The surface that this nanobody covers on the archaeal ParE toxin, part of the parDE type II toxin-antitoxin system, joins an exposed strand edge to a helical face dotted with charged side chains. Every structure and outcome described here is computed, and none has been measured.

Target sequence: MTNYKVLVSQTAAKELRVLEKSLQDRIKERLRGLSKDPINSTGRLDVKKLSGTGRNYSRLMVGDYRVIFFVDGMKIKVVRIAKRSDVYSWLD

Starting nanobody: QVQLQESGGGLVQAGGSLRLSCAASGTIRSILYTGWYRQAPGKERELVAGINMNGRTYYADSVKGRFTISRDNAKNTVYLQMNSLKPEDTAVYYCAVLALGPDYPDWLELYWGQGTQVTVSS

Structure prediction before any mutation:
């Protein structure tokens, strides 16, 4: 299987670094899994498409946080990592 | 173009020591984080140790006091010194790096290595 590159915006990287260490590790490991199965064909990851955004964003849930990303070619681009309420505010 | 090369794995008797290396090849401009992970057969991958760009370290409770993570910034290499090895340390050990890569100047990349086998016999 072809692995996708995982790219993280500088904003998302800052958001990741302020989280509890265990949550940071869970997010990184979930992103490794996503890189091997970017369409989530196995259903093992908590991924949903976000409708109404005008771009094909998806979110990966980890605890109370949403990892907002989109797929561009063979790349997964993580744009934000934020609590559910904060993500709602940005996407509206 | 950027590859992580793990080395230093092998077969060792309980109580022995190994030193793992994770060297990044290619043009990496800035490493923000390096972590060592391990995965035993039938188990989930777990973080063993990590080091941030400012030198702050992390260790899993199961290895605290026995494992030491360090880095050599001149060589873009991170080391995991593993002392007092136990059979339960048997696993494939992986490094992962979050860094500015050469191809996407405004993006950080997560890189994962291929893994190196550590086997500790009783």
């Amino acid at each position: 299987m072809t692995n996708y590159k995982v790219l993280v915006s500088q904003t998302a990287a800052k958001e990741l670094r302020v989280l509890e260490k265990s949550l940071q590790d869970r997010i990184k490991e979930r992103l490794r899994g996503l890189s091997k199965d970017p369409i989530n064909s196995t259903g093992r990851l908590d991924v949903k498409k976000l409708s109404g955004t005008g771009r094909n964003y998806s979110r990966l849930m980890v605890g109370d946080y949403r990892v907002i990303f989109f797929v561009d070619g063979m790349k997964i681009k993580v744009v934000r990592i934020a609590k559910r309420s904060d993500v709602y505010s940005w996407l509206d | 173009q950027v590859q992580l090369q793990e080395s230093g794995g092998g077969l060792v008797q309980a109580g022995g020591s190994l030193r793992l290396s994770c060297a990044a090849s290619g043009t990496i401009r800035s490493i923000l984080y390096t972590g060592w992970y391990r995965q035993a057969p039938g188990k989930e991958r777990e973080l063993v140790a990590g080091i941030n760009m400012n030198g702050r370290t992390y260790y899993a409770d199961s290895v605290k006091g026995r494992f030491t993570i360090s880095r050599d910034n001149a060589k873009n290499t991170v080391y995991l010194q593993m002392n007092s090895l136990k059979p339960e340390d048997t696993a494939v050990y992986y490094c992962a790096v979050l860094a500015l890569g050469p191809d996407y100047p405004d993006w950080l990349e997560l890189y994962w290595g291929q893994g190196t086998q550590v086997t500790v016999s009783s």

Numbering is sequential along each chain and follows no antibody scheme. In the starting model, the binder's CDR3 runs along the target strand, with Leu108 and Leu110 making backbone hydrogen bonds to target Val8 and Val6. Binder Tyr104, Trp107 and Glu109 gather around target Leu7, while CDR1, CDR2 and the framework meet the helical face. Each candidate is compared with the parent, the best design up to that point. Edits always refer to binder residues.

The first candidate, W107F/L110V, ranks lower. In the parent, Trp107 spreads over target Leu7, Val8, Ser9 and Lys77, and Leu110 rests against Val6. Both replacements offer less nonpolar surface, a possible reason why the variant cannot be placed reliably on the target.

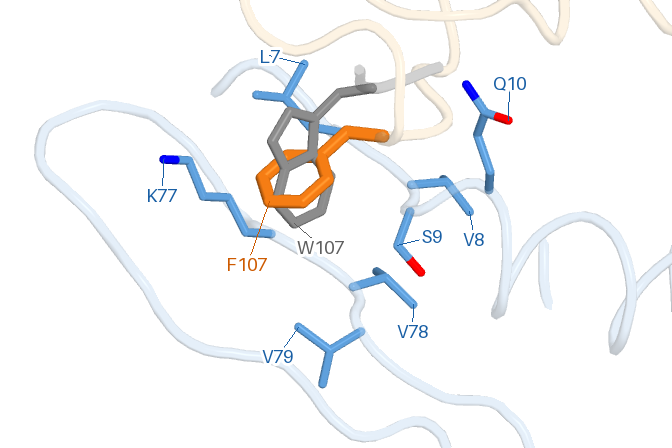
W107F overlaid on the parent's pose near target Leu7, Ser9 and Lys77, with the old side chain gray, the new one orange and target residues blue. Only one of the repeated predictions is pictured each time, with dashes for its possible hydrogen bonds; only those that persist from model to model count as bonds in the text.

E109S is expected to hurt. Glu109 lies against target Leu7, presumably through the carbon stem of its side chain. Serine has neither that reach nor the charge, and the predicted binding mode becomes uncertain.

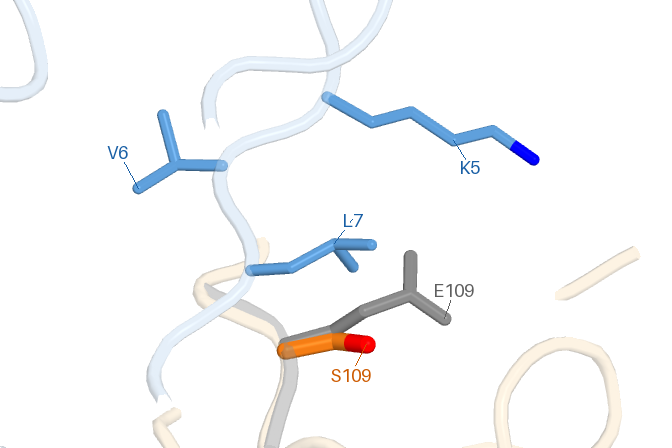
E109S beside target Lys5, Val6 and Leu7.

With Y104L/W107Y/E109I/L110I, computed binding goes down. Three of the original residues touch target Leu7, Tyr104 also meets Lys75, and Leu110 pairs with Val6. No dependable pose emerges, and the loss cannot be assigned to any one edit.

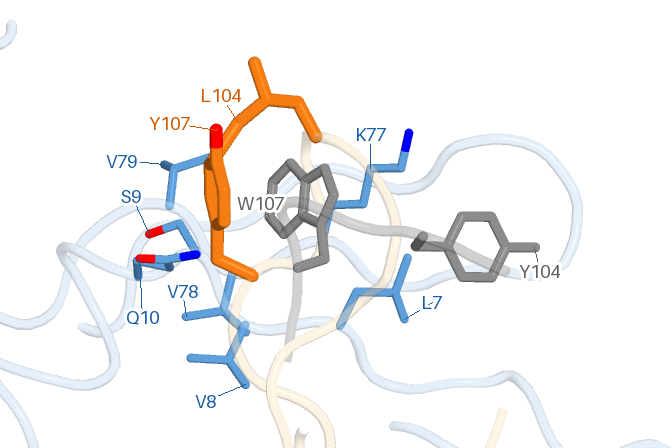
W107Y and Y104L overlaid on the parent's pose near target Leu7, Val8 and Lys77.

W107Y alone is inferior by the score, and its placement is doubtful. Tyrosine is still aromatic, but its single ring may be too small to span the patch from target Leu7 to Lys77 as the indole does.

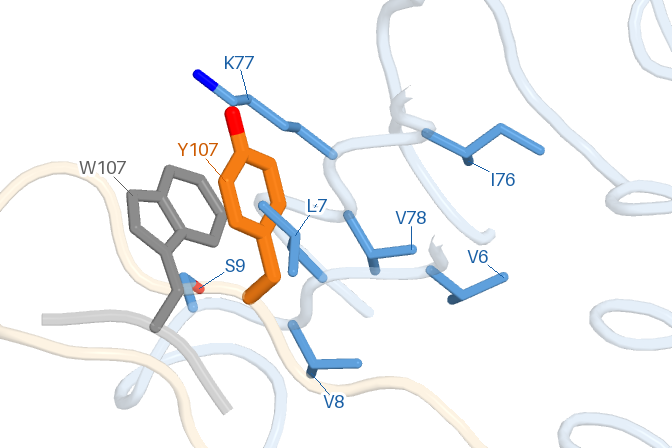
W107Y overlaid on the parent's pose near target Leu7, Ser9 and Lys77.

L110A ranks lower, again without a trustworthy pose. Alanine can in principle keep the backbone hydrogen bond to target Val6, so the likelier cost is the leucine side chain's nonpolar contact with that residue.

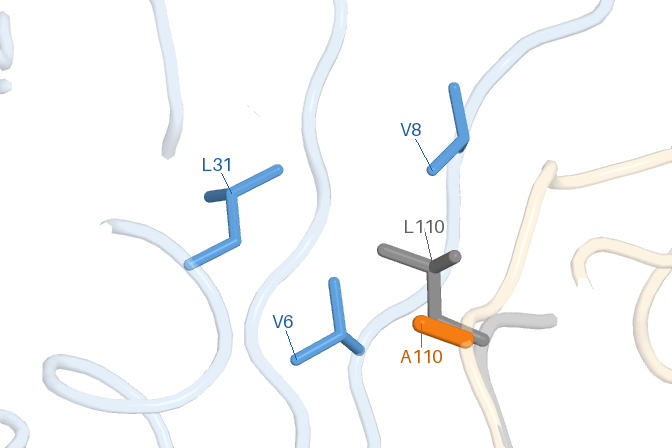
L110A overlaid on the parent's pose near target Val6, Val8 and Leu31.

Computed binding falls with Y33E/L100T/W107I. The edits remove the CDR1 ring that leans on target Lys28, alter a leucine that only grazes Gln10, and give up the indole. Glutamate might complement Lys28, but the model is too uncertain to show such a pair.

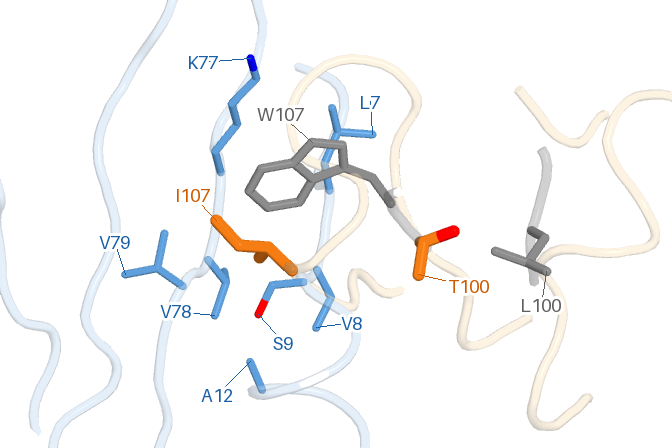
W107I and L100T overlaid on the parent's pose near target Leu7, Ser9 and Ala12.

L32R/E109Y/L110F is predicted to hurt. It puts a positive charge where Leu32 brushes target Arg17, and rings where the parent meets Leu7 and Val6. Repulsion and crowding are both plausible, though the unresolved pose confirms neither.

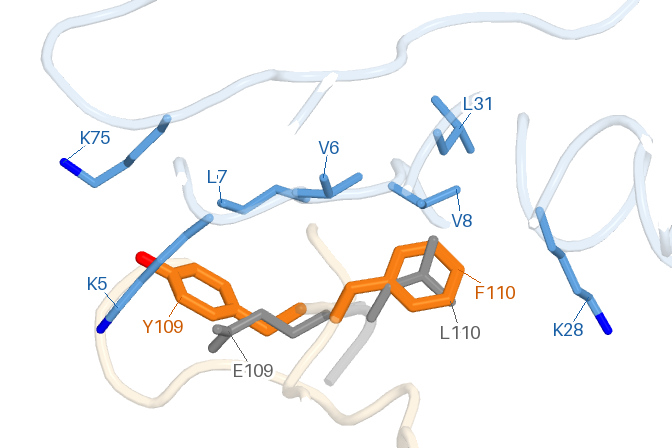
L110F and E109Y beside target Val6, Leu7 and Leu31.

The single edit Y33I is inferior by the score. The tyrosine ring lies along target Lys28, whereas isoleucine is branched and has no polar tip for this charged neighborhood. The variant has no well-defined placement, so the cause remains open.

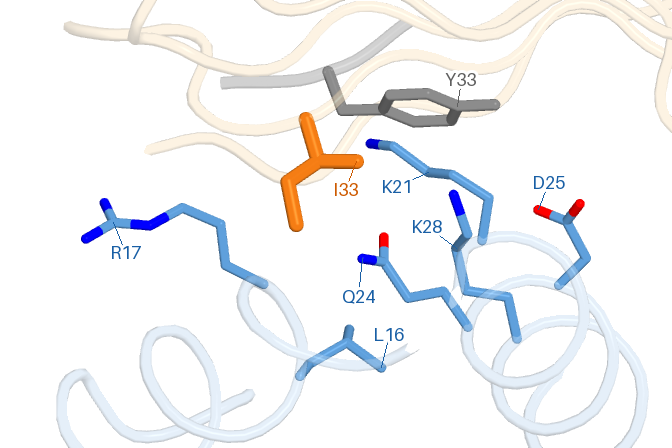
Y33I among target Lys21, Asp25 and Lys28.

Y33E/L108G/L110Y also ranks lower and cannot be positioned with confidence. Besides changing the contact with target Lys28, it alters both residues that hydrogen-bond to the strand. Glycine removes the side chain against Val8 and may loosen the backbone, while tyrosine adds bulk beside Val6.

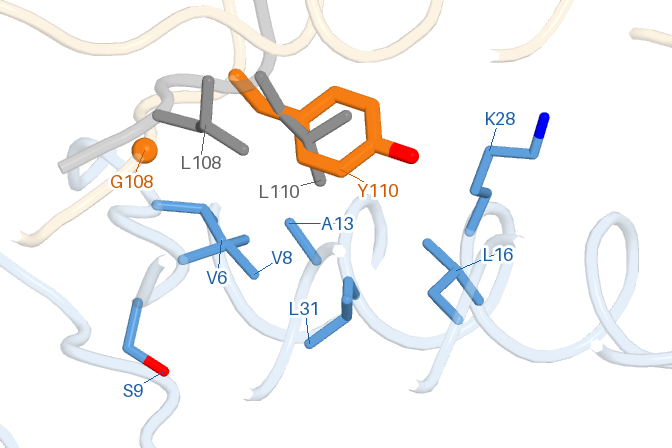
L108G and L110Y near target Val6, Val8 and Leu31.

D106G is expected to help and gives the new parent. Aspartate and glycine alike only skim target Gln10, so local contacts do not explain the gain. The changes appear in the framework, where Tyr37 gains a hydrogen bond to target Asp25 and Leu47 reaches Lys21. A more flexible CDR3 may let the whole domain settle better.

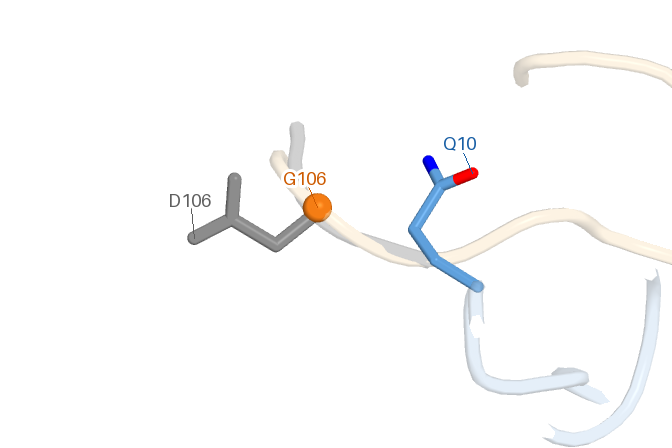
D106G next to target Gln10.

With Y104F/G106I/L108M/L110Y, computed binding goes down sharply and the pose becomes unreliable. The new glycine is lost, and the side chains against target Leu7 and Val8 change. Tyrosine must also fit where the parent's Leu110 now nestles among Val6, Lys28 and Leu31. Their separate effects are unknown.

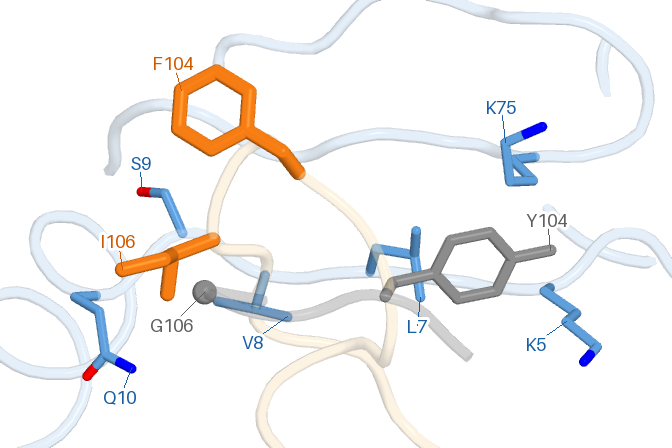
Y104F and G106I overlaid on the parent's pose near target Leu7, Gln10 and Lys75.

W107Y, made this time in the Gly106 parent, ranks far lower. Losing the indole over target Leu7, Val8, Ser9 and Lys77 again leaves the docking uncertain. The same result in two backgrounds suggests that this patch needs tryptophan's broad ring system.

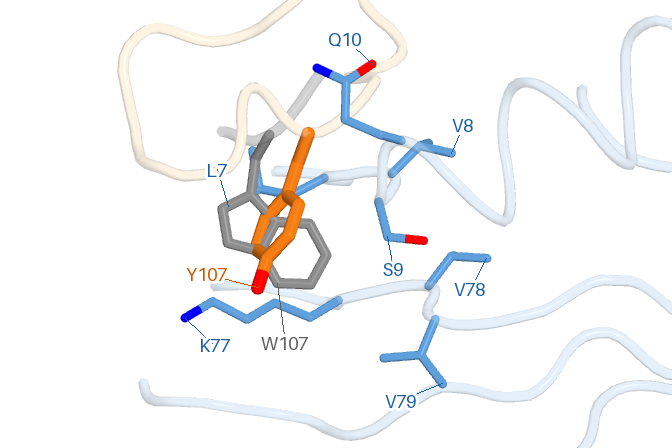
W107Y overlaid on the Gly106 parent's pose near target Leu7, Val8 and Lys77.

Y58H/Y104V/L108Y is far superior by the score and becomes the parent. His58 keeps the contact with target Lys21, and Val104 those with Leu7 and Lys75. Tyr108 preserves the backbone bond and contact with Val8 while extending to Gln10 and Ala13. Binder Gly106 gains a backbone hydrogen bond to Gln10, Asp103 meets Lys75 and Trp107 reaches Val78, although Leu47 leaves Lys21. The wider coverage by Tyr108 is an attractive explanation, but the edit is not tested alone.

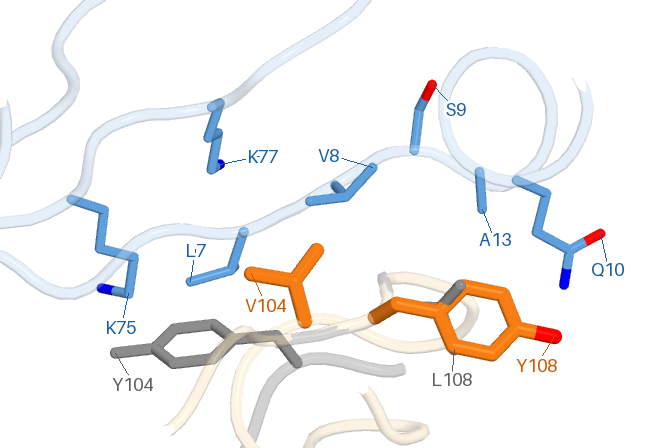
L108Y and Y104V near target Leu7, Val8, Gln10 and Ala13.

Computed binding goes up with Y33S/M53D/G101S/D103E, and all four edits are carried forward. Tyr33, which by now hydrogen-bonds to target Asp25 and touches Lys28, gives way to a serine that hydrogen-bonds to Lys28. Asp53 forms a salt bridge with Arg17 where methionine had no lasting contact. The longer Glu103 bridges to Lys75 as well as Lys5, and Ser101 just grazes Leu7. Better pairing with basic residues may outweigh the contacts that lapse, those of binder Trp107 with Val78, Tyr108 with Val8 and Glu109 with Lys5.

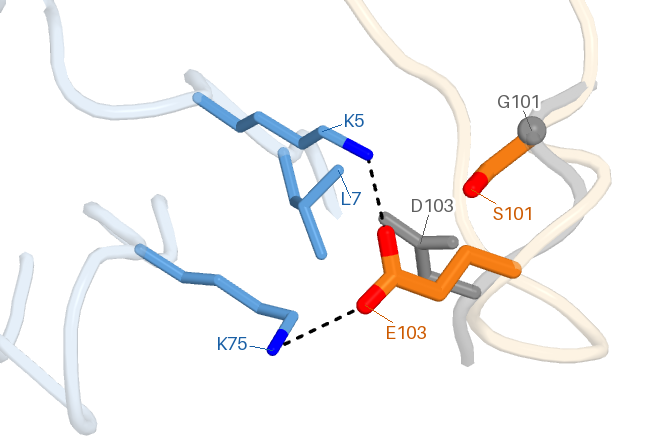
D103E and G101S beside target Lys5, Leu7 and Lys75.

N52D/V104F ranks higher and takes over as the parent. Asn52 scarcely reaches target Lys21, but the similarly sized aspartate lies against it and forms a salt bridge. Phe104 adds Lys5 to the contacts with Leu7 and Lys75, a flat ring suiting the carbon stems of lysines. Binder Glu109 gains a salt bridge with Lys5 and Tyr108 returns to Val8, while Glu103 loses its bridge to Lys75. Either edit could account for the gain.

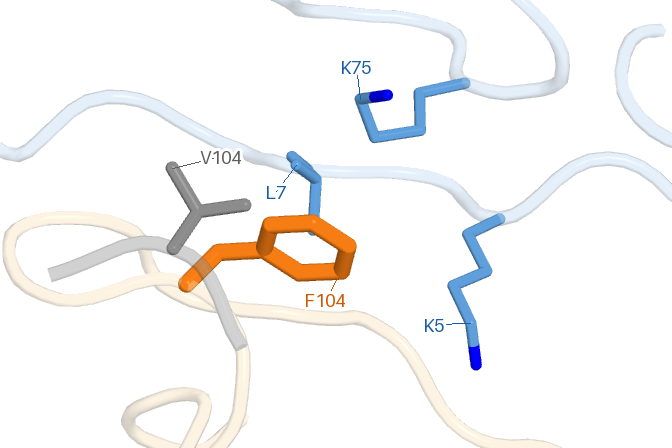
V104F against target Lys5, Leu7 and Lys75.

L32V/D52L/Y108F is expected to hurt. Phe108 keeps the tyrosine's contacts with target Val8, Gln10 and Ala13, so the visible losses lie elsewhere. Leu52 touches Lys21 but cannot pair with its charge, and the shorter Val32 nearly loses hold of Arg17.

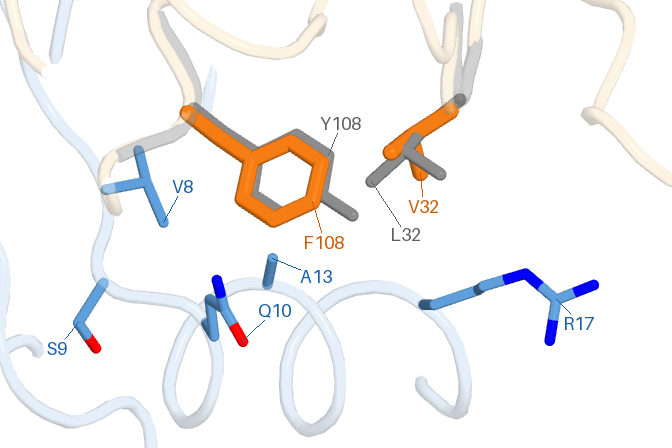
Y108F and L32V near target Val8, Gln10, Ala13 and Arg17.

H58R/F104L/G106R/Y108K is far inferior by the score. Arg58 gains a salt bridge with target Asp25 but brings its charge close to Lys21. Leu104 retains only Leu7, and Lys108 keeps its backbone bond to Val8 but otherwise touches only Ala13. Arg106 makes a backbone bond to Gln10, while binder Leu32 and Ser33 let go of Arg17 and Lys28. Reduced ring coverage and added positive charge on a largely basic surface probably both contribute.

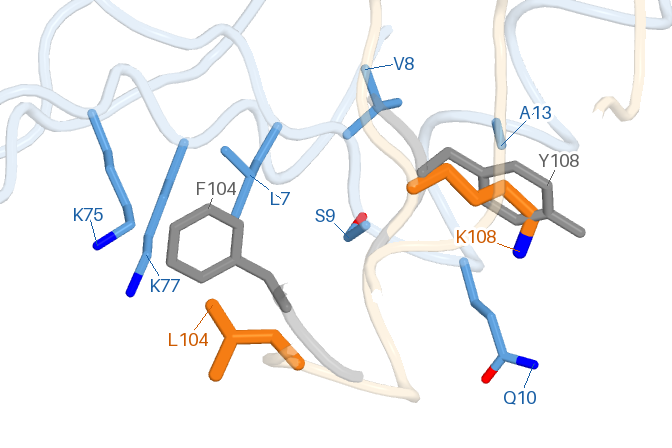
Y108K and F104L near target Leu7, Val8, Ala13 and Lys75.

S33R/D53E/L110T ranks much lower, with no credible pose. Arginine replaces the serine bonded to target Lys28, risking repulsion, and glutamate lengthens the acid paired with Arg17. Threonine puts a small polar group where Leu110 contacts Val6, Val8, Lys28 and Leu31. That last change fits the earlier result with alanine, though it is not isolated here.

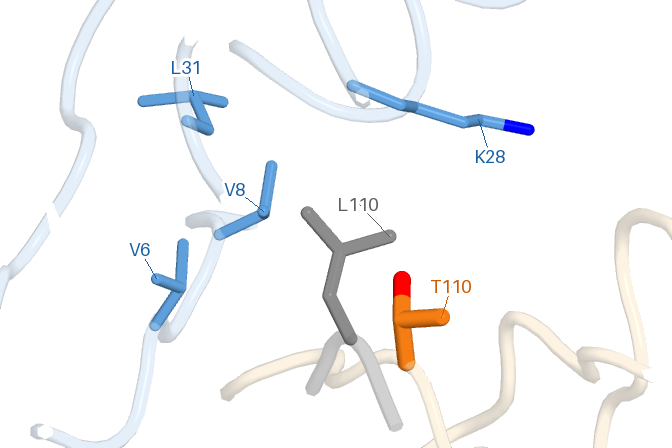
L110T overlaid on the surrounding target residues Val6, Val8, Lys28 and Leu31.

With D52Y/Y108M, computed binding goes down. Tyr52 gives up the salt bridge and hardly meets target Lys21. Met108 holds both the backbone bond and the contact with Val8, but no longer covers Gln10 and Ala13. Each loss could matter, and the parent stays unchanged.

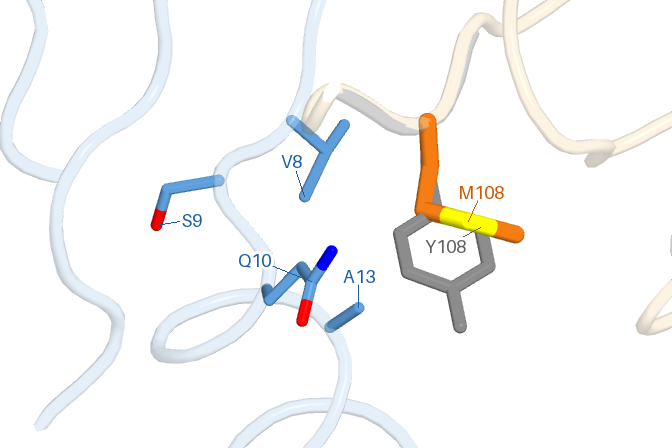
Y108M beside target Val8, Gln10 and Ala13.

The best design overall is therefore the one reached with N52D/V104F. It carries Y33S/N52D/M53D/Y58H/G101S/D103E/Y104F/D106G/L108Y, ranks far higher than the start and has a confidently predicted interface.

Final nanobody: QVQLQESGGGLVQAGGSLRLSCAASGTIRSILSTGWYRQAPGKERELVAGIDDNGRTHYADSVKGRFTISRDNAKNTVYLQMNSLKPEDTAVYYCAVLALSPEFPGWYELYWGQGTQVTVSS

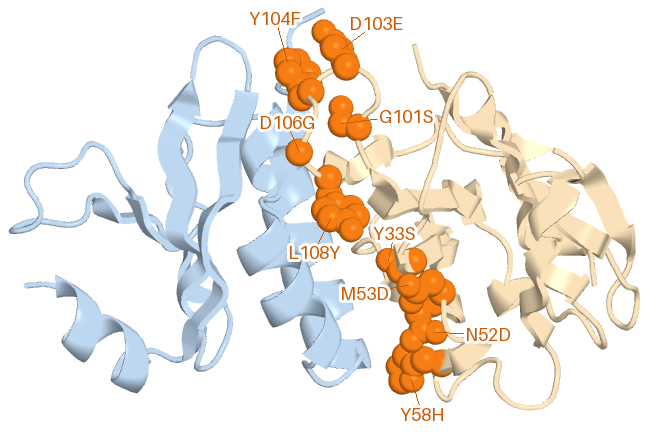
The final complex, with the target pale blue, the binder pale orange and the side chains that differ from the start as orange spheres.

On this target, the predictions favor a CDR3 that pairs its backbone with target Val6 and Val8 and covers the strand with nonpolar side chains. Single edits support tryptophan at binder position 107, leucine at 110, glutamate at 109 and glycine at 106. Combined edits suggest an aromatic ring at 108 that reaches target Gln10 and Ala13, and phenylalanine at 104, although valine there also appears in a much improved candidate.

Around this core, the favored design answers the target's basic residues with acids: binder Asp52 for Lys21, Asp53 for Arg17, and Glu103 and Glu109 for Lys5. Binder Ser33 hydrogen-bonds to target Lys28 and Tyr37 to Asp25, while the unedited framework residue Trp112 covers Val6, Leu31 and Arg32. The predictions argue against shrinking Trp107, replacing Leu110, giving up the acid at 52 and adding positive charge near the target's lysines and arginines, with the last two points resting only on combined edits.